Biochemist: The target is a CENP-V/GFA domain-containing protein: MTFPQAFLGSCLCGAVIYQINSRPKALSHCHCSQCRKSHGAAFASYGSVPSADLQLLQGADDIKAYRSSEEVLRQFCSHCGSSLFWSRRQGEFADWISIALGTLDTPFTSDKQKHVEVLSKASWYDIQDHWPQRQSSSIE

The starting binder is a nanobody, numbered sequentially rather than by an antibody scheme: QLQLVESGGGLVQAGGSLRLSCTASGSPFLWGWFRQGPGKEREFVAVIVVSTDKTYYVDSVKGRFTISRDNAKNTLYLQMNSLKSEDTAVYYCAAIQRGGSGYMYWGKGTRVTVSS

Computed backbone of the complex, before any changes:
């Protein structure tokens, strides 16, 4: 038997509750302007799982989506505004979904993280950790 | 500040049962049990949404574990039946407080050991 880990997450108001049945991968801190605006923050932190491993336990009708580009869908809670999920329409990773890590309720640590799109970094914020920094990448 | 105190852990043989309790010092709205097995990260086990009494379980415990609460005693329960060695862990009560900042508060944990 494999030992799947289950992680619980929720939006701020509790209307949306979700479960992910695998460990989030490809942790990234994205400094692009869309991520900064959509989260109201210096960067947005995401981890990715296969879409089949995401299960909405509650609140599917309380999720709204914004297509921020031809390829990118951003989902958030309609009541409290918590950013929840990021996904692509097509391509190699269309079967994956990225989780806004700030909404996880289950403790989670990672020894592999990176900063991306650092050329768009907020002018008022300085990166102080030792994770790798990439100056640009596509919205993937 | 929300305080959570667990009790009811212990040693039990495989196939046996155990009931965990967690008393809260405030008003939880998302209230549940998590566990951390040897050499593993803490994982979700079961949760109840207090306003609706809807319950959710990780697949590995469905049909064996039952989460419930006693509103008068402000106490959460986890009835664990048909226990397996894989259920051995420290079990933590955790909650998000009603009207709070969304911060999840954690108890100190209670140890459950399932012997074969």
């Amino acid at each position: 038997m494999t030992f799947p880990q289950a992680f619980l997450g929720s939006c701020l108001c509790g209307a949306v509750i979700y479960q992910i049945n695998s460990r989030p991968k490809a942790l990234s801190h994205c400094h692009c302007s869309q991520c900064r605006k959509s989260h109201g923050a210096a960067f947005a932190s995401y981890g990715s799982v296969p879409s089949a491993d995401l299960q909405l336990l509650q609140g599917a009708d309380d999720i709204k989506a914004y297509r921020s580009s031809e390829e990118v869908l951003r989902q958030f809670c309609s009541h409290c505004g918590s950013s929840l999920f990021w996904s692509r329409r097509q391509g190699e990773f269309a079967d994956w979904i990225s989780i806004a890590l700030g909404t996880l309720d289950t403790p989670f640590t990672s020894d592999k993280q990176k900063h991306v799109e650092v050329l768009s970094k907020a002018s008022w914020y300085d990166i102080q950790d030792h994770w790798p920094q990439r100056q640009s990448s596509s919205i993937e | 500040q929300l305080q959570l105190v667990e009790s009811g852990g212990g040693l039990v043989q495989a196939g046996g049962s155990l009931r965990l309790s967690c008393t809260a010092s405030g008003s939880p709205f998302l209230w549940g049990w998590f566990r951390q097995g040897p050499g593993k990260e803490r994982e979700f086990v079961a949760v109840i949404v207090v306003s609706t009494d809807k319950t959710y379980y990780v697949d590995s415990v469905k049909g064996r574990f039952t989460i419930s609460r006693d509103n008068a005693k402000n106490t959460l329960y986890l009835q664990m039946n048909s226990l397996k060695s894989e259920d051995t862990a420290v079990y933590y009560c955790a909650a998000i407080q009603r009207g709070g900042s969304g911060y999840m508060y954690w108890g100190k944990g209670t140890r459950v050991t399932v012997s074969s």

Where does it sit?

Structural biologist: Across target strands carrying L8, I17, Q19, L57 and Q58, and loops carrying G14, R23 and D105. These structures and outcomes are all model predictions, so experiments might disagree.

Biochemist: Should Y to L at binder position 56 bind worse than the start?

Structural biologist: Yes, it is predicted to be far worse. Y56, just past CDR2, rests against target L57 and hydrogen-bonds to its backbone and to Q58. Leucine's side chain cannot form those bonds, a likely cost, though the variant has no reliable pose.

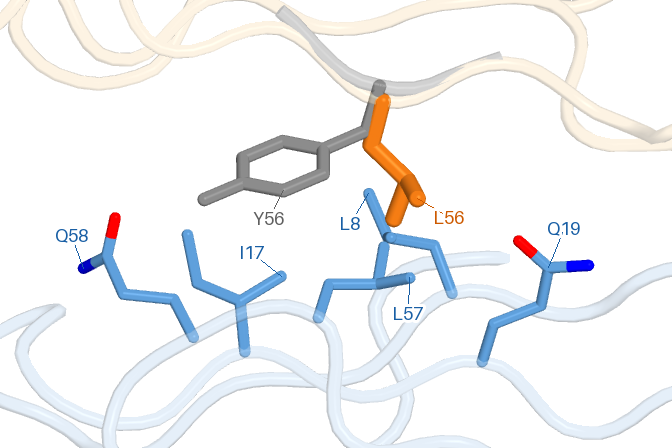
Y to L at position 56, overlaid on the earlier pose near target L57 and Q58, with the old side chain gray, the new orange and target residues blue. Throughout, dashed lines are the polar contacts of just the one model drawn; the text counts only contacts that most of the models share.

Biochemist: After F to M at position 29, does it bind more or less avidly?

Structural biologist: Less avidly, the prediction suggests. F29, in CDR1, lies against target C13 and G14. Methionine's placement is uncertain, but a flat ring may cover that loop better.

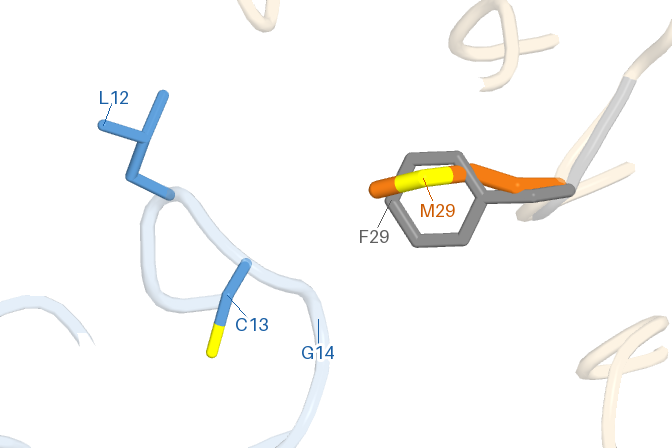
F to M at position 29, overlaid on the earlier pose near target C13 and G14.

Biochemist: Does Y to W at position 56 sacrifice binding strength?

Structural biologist: Yes, predicted strength falls. No dependable pose emerges, but aromaticity alone seems insufficient: tryptophan is larger and lacks tyrosine's hydroxyl.

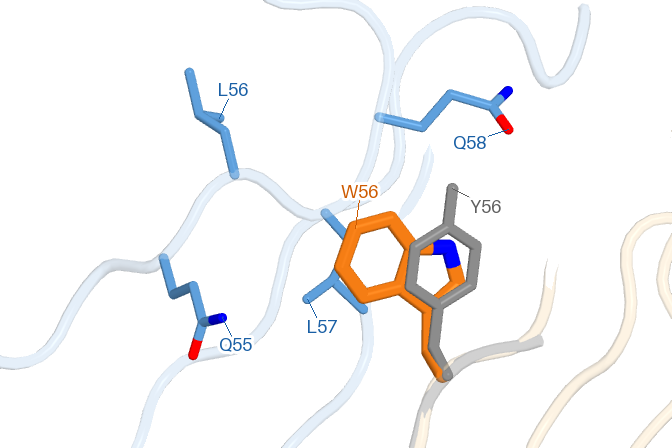
Y to W at position 56, overlaid on the earlier pose near target L57 and Q58.

Biochemist: Does Y to I at position 56 bind more tightly?

Structural biologist: No, it is modelled as less tight. Its contacts are unresolved, but isoleucine's side chain cannot hydrogen-bond to target L57 or Q58.

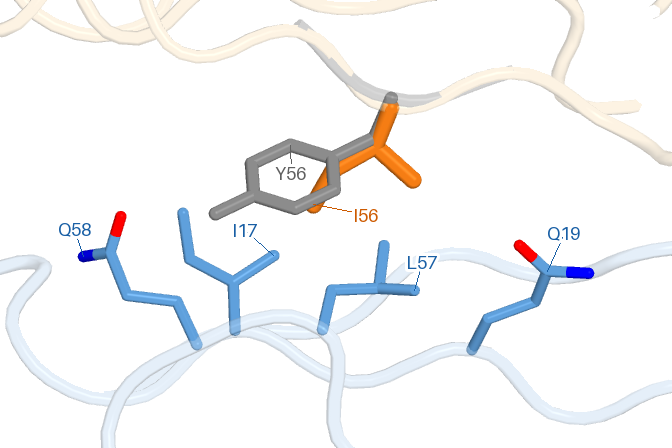
Y to I at position 56, overlaid on the earlier pose near target L57 and Q58.

Biochemist: Should M to K at position 104 bind worse?

Structural biologist: Yes, it is expected to be far worse. M104, in CDR3, leans on target D105. Lysine might seem a natural partner for aspartate, but no trustworthy pose supports that pairing.

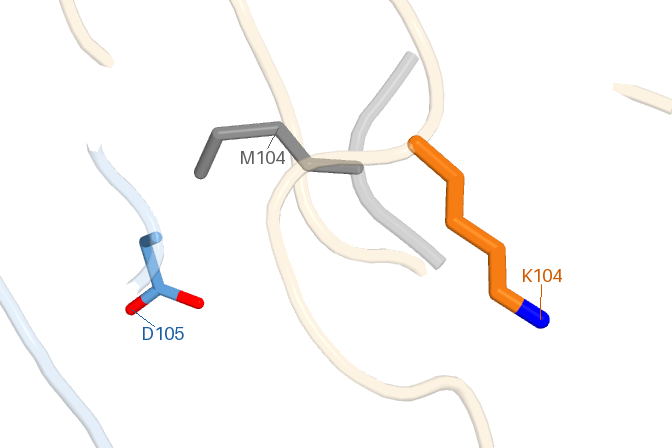
M to K at position 104, overlaid on the earlier pose near target D105.

Biochemist: Is V to F at position 47 more or less avid?

Structural biologist: Less avid, by prediction. V47, just before CDR2, meets target L8. A ring may crowd that hydrophobic contact, although its placement is unclear.

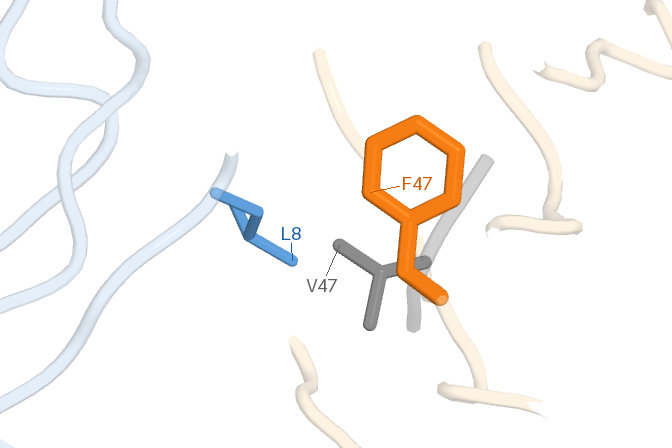
V to F at position 47, with target L8.

Biochemist: Does Y to M at position 56 cost strength?

Structural biologist: Yes, computed binding weakens, with no settled pose. Flexible hydrophobic packing apparently cannot replace tyrosine's ring and hydroxyl either.

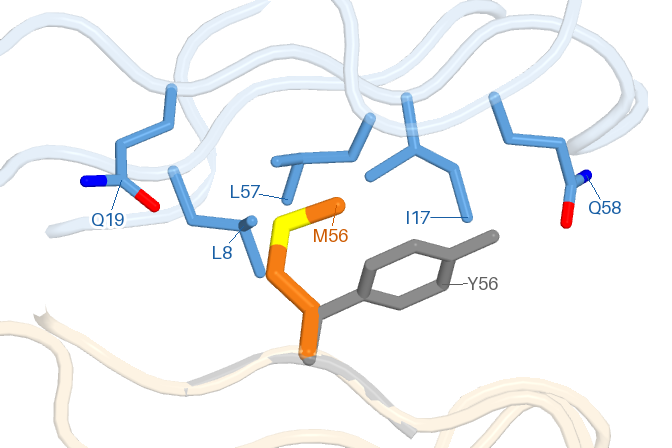
Y to M at position 56, overlaid on the earlier pose near target L57 and Q58.

Biochemist: Does L to Q at position 30 tighten binding?

Structural biologist: No, predicted binding is much looser. L30, in CDR1, only grazes target S10, I17 and D105, and glutamine cannot be placed reliably. Such light contacts don't explain so large a loss.

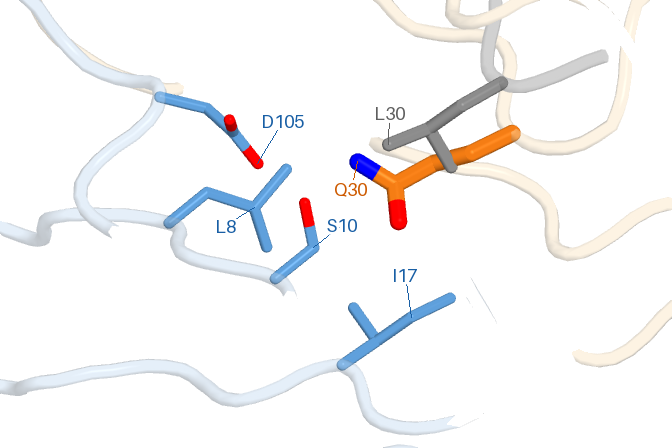
L to Q at position 30, with target S10, I17 and D105.

Biochemist: Should V to K at position 47 bind worse?

Structural biologist: Yes, far worse in the model. The pose is uncertain, but a charge probably suits hydrophobic target L8 much less than valine does.

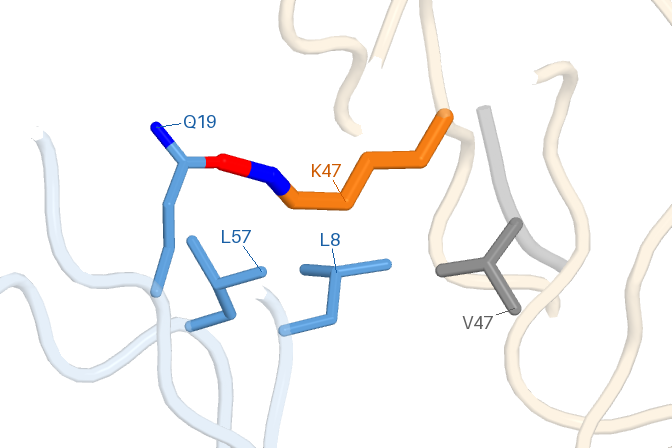
V to K at position 47, with target L8, Q19 and L57.

Biochemist: After F to V at position 29, is binding more or less avid?

Structural biologist: Much less avid, as computed. No clear pose results; valine may be too short to cover target C13 and G14.

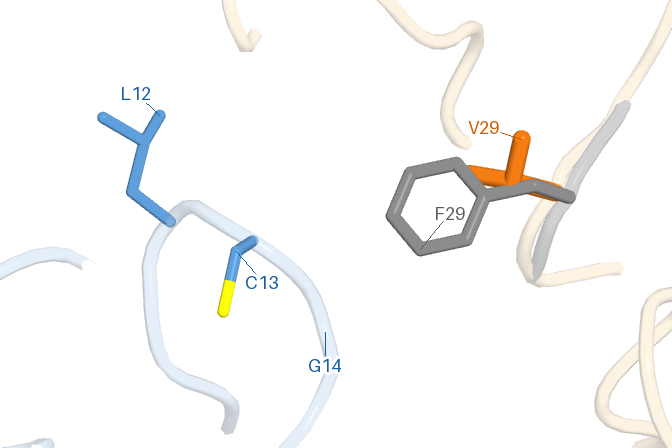
F to V at position 29, overlaid on the earlier pose near target C13 and G14.

Biochemist: Does Q to G at position 97 sacrifice strength?

Structural biologist: Yes, predicted strength drops sharply. Q97 has no persistent target contact and the variant no dependable pose, so contacts offer no explanation. Glycine here might destabilize CDR3's shape.

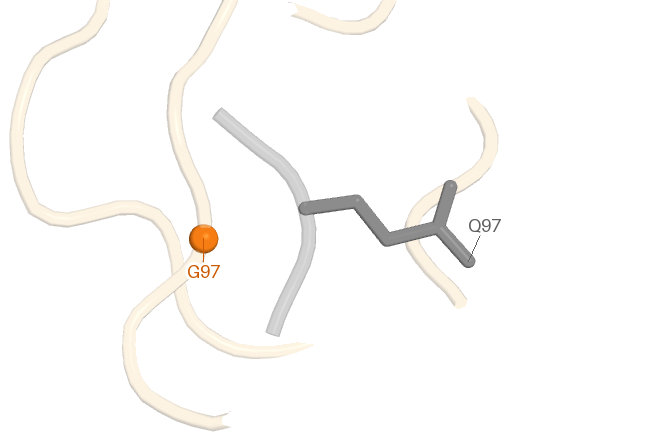
Q to G at position 97, with no target residue near enough to draw.

Biochemist: Does V to I at position 49 bind more tightly than the start?

Structural biologist: No, less tightly by prediction. V49, in CDR2, brushes target I17 and Q58. The extra methyl group may fit poorly, but the pose is too uncertain to tell.

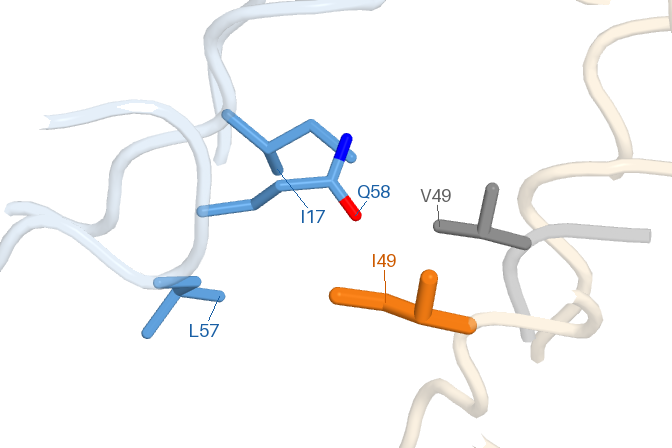
V to I at position 49, with target I17, L57 and Q58.

Biochemist: Should K to D at position 54 bind worse?

Structural biologist: No, it is predicted to bind better, so it replaces the start as the current lead. Neither side chain at this CDR2 position steadily touches the target, though binder S60 now meets target F3. The charge reversal may help indirectly.

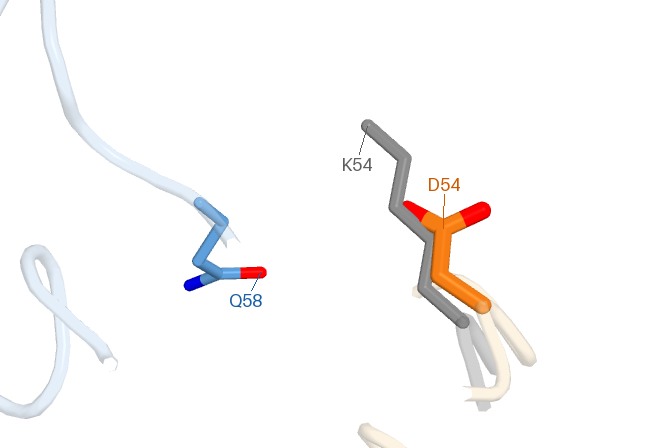
K to D at position 54, with target Q58.

Biochemist: Adding I to R at position 96, is binding more or less avid?

Structural biologist: More avid, the model suggests, and this becomes the current lead. I96, in CDR3, only skims target S10 and D105. Arginine hydrogen-bonds to S10 and the backbones of C11 and L12, probably helped by its reach and multiple donors. Binder V49 and S51 also engage target Q58, while binder F44 loses its backbone bond to target A6.

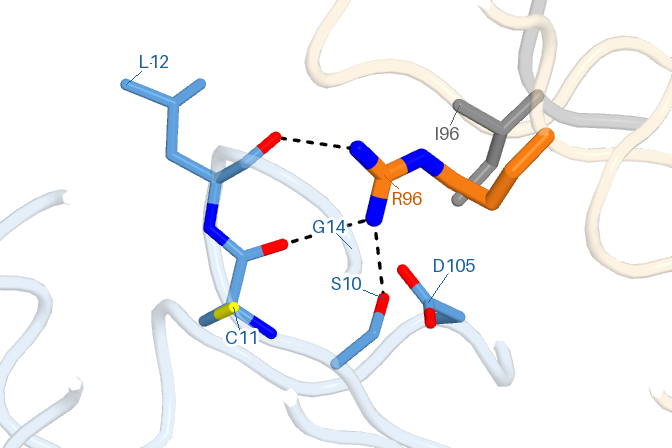
I to R at position 96, with target S10, C11 and L12.

Biochemist: Does M to W at position 104 sacrifice strength?

Structural biologist: Yes, a great deal of predicted strength. Methionine's contact with target D105 disappears, tryptophan finds no stable partner, and the binder shifts, perhaps to accommodate the bulk. Despite new packing elsewhere, binder E41 loses its salt bridge to target R23, and binder F34 leaves target T106.

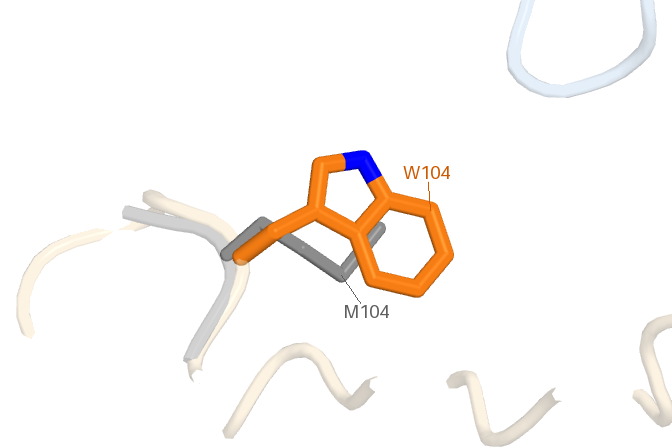
M to W at position 104, with the old binder overlaid on the new pose and no target residue near enough to draw.

Biochemist: Does V to I at position 47 bind more tightly than the current lead?

Structural biologist: No, about as tightly, as modelled, so valine stays. Both small hydrophobic side chains meet target L8. Binder F44 regains its backbone bond to target A6, while binder V49 and S51 release target Q58.

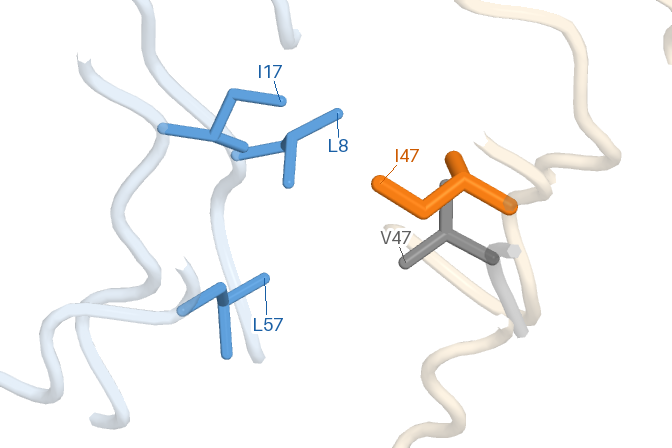
V to I at position 47, with target L8, I17 and L57.

Biochemist: Should F to Y at position 29 bind worse?

Structural biologist: No, it is expected to bind about the same, and phenylalanine stays. Packing against target G14 and I17 gives way to a hydrogen bond with the G14 backbone, with the same trade elsewhere as in the previous variant. Either ring seems acceptable.

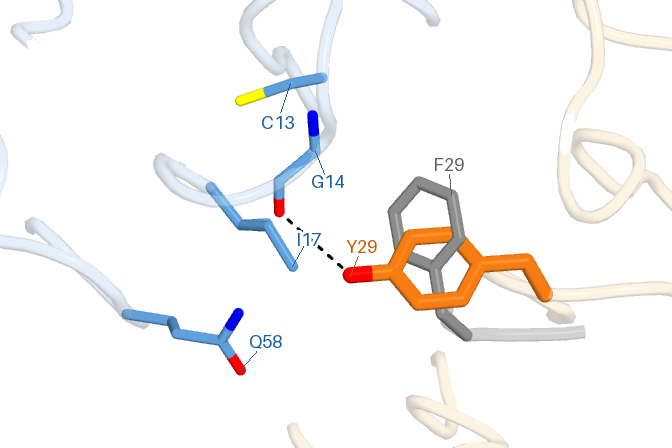
F to Y at position 29, with target C13, G14 and I17.

Biochemist: After S to G at position 101, is binding more or less avid?

Structural biologist: More avid by prediction, so the replacement is kept. Both residues at this CDR3 position merely brush target L12, leaving the gain unexplained by contacts.

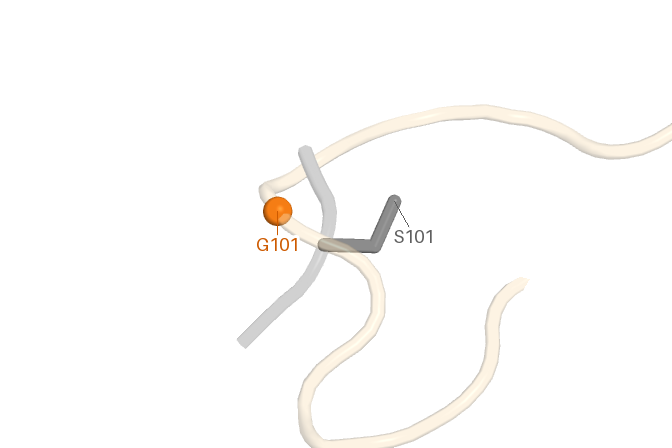
S to G at position 101, with no target residue near enough to draw.

Biochemist: Which variant ranks highest overall?

Structural biologist: The one combining K to D at position 54, I to R at position 96 and S to G at position 101. Its interface is confidently modelled, and its predicted binding is far better than the start's.

Its sequence is: QLQLVESGGGLVQAGGSLRLSCTASGSPFLWGWFRQGPGKEREFVAVIVVSTDDTYYVDSVKGRFTISRDNAKNTLYLQMNSLKSEDTAVYYCAARQRGGGGYMYWGKGTRVTVSS

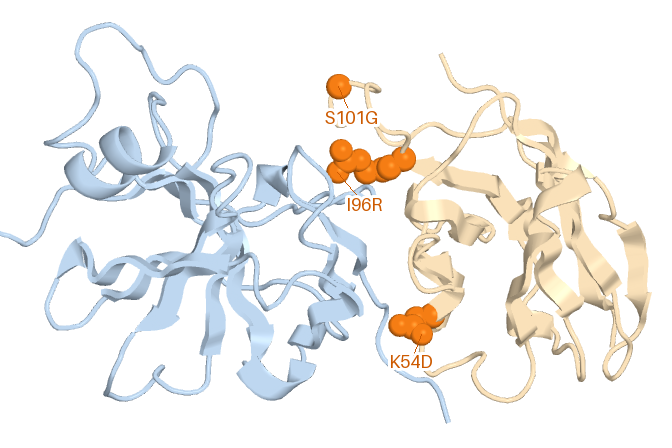
The final complex, with the target pale blue, the binder pale orange and side chains differing from the start as orange spheres.

Biochemist: What does this target want from a binder?

Structural biologist: The predictions favor hydrophobic packing bordered by hydrogen bonds. Binder F34, F44 and valine or isoleucine at 47 cover target L8. Binder R42 and W106 meet target P107, and binder E41 pairs with target R23.

They favor tyrosine at 56 for target L57, arginine at 96 for target S10 through L12, phenylalanine or tyrosine at 29 for target G14, and methionine at 104 beside target D105. Binder D54 and G101 help for less evident reasons.

They disfavor swapping Y56 for leucine, isoleucine, methionine or tryptophan, losing the ring at 29, and putting lysine or a bulky aromatic at 47 or 104. Glutamine at 30, isoleucine at 49 and glycine at 97 are also predicted to weaken binding.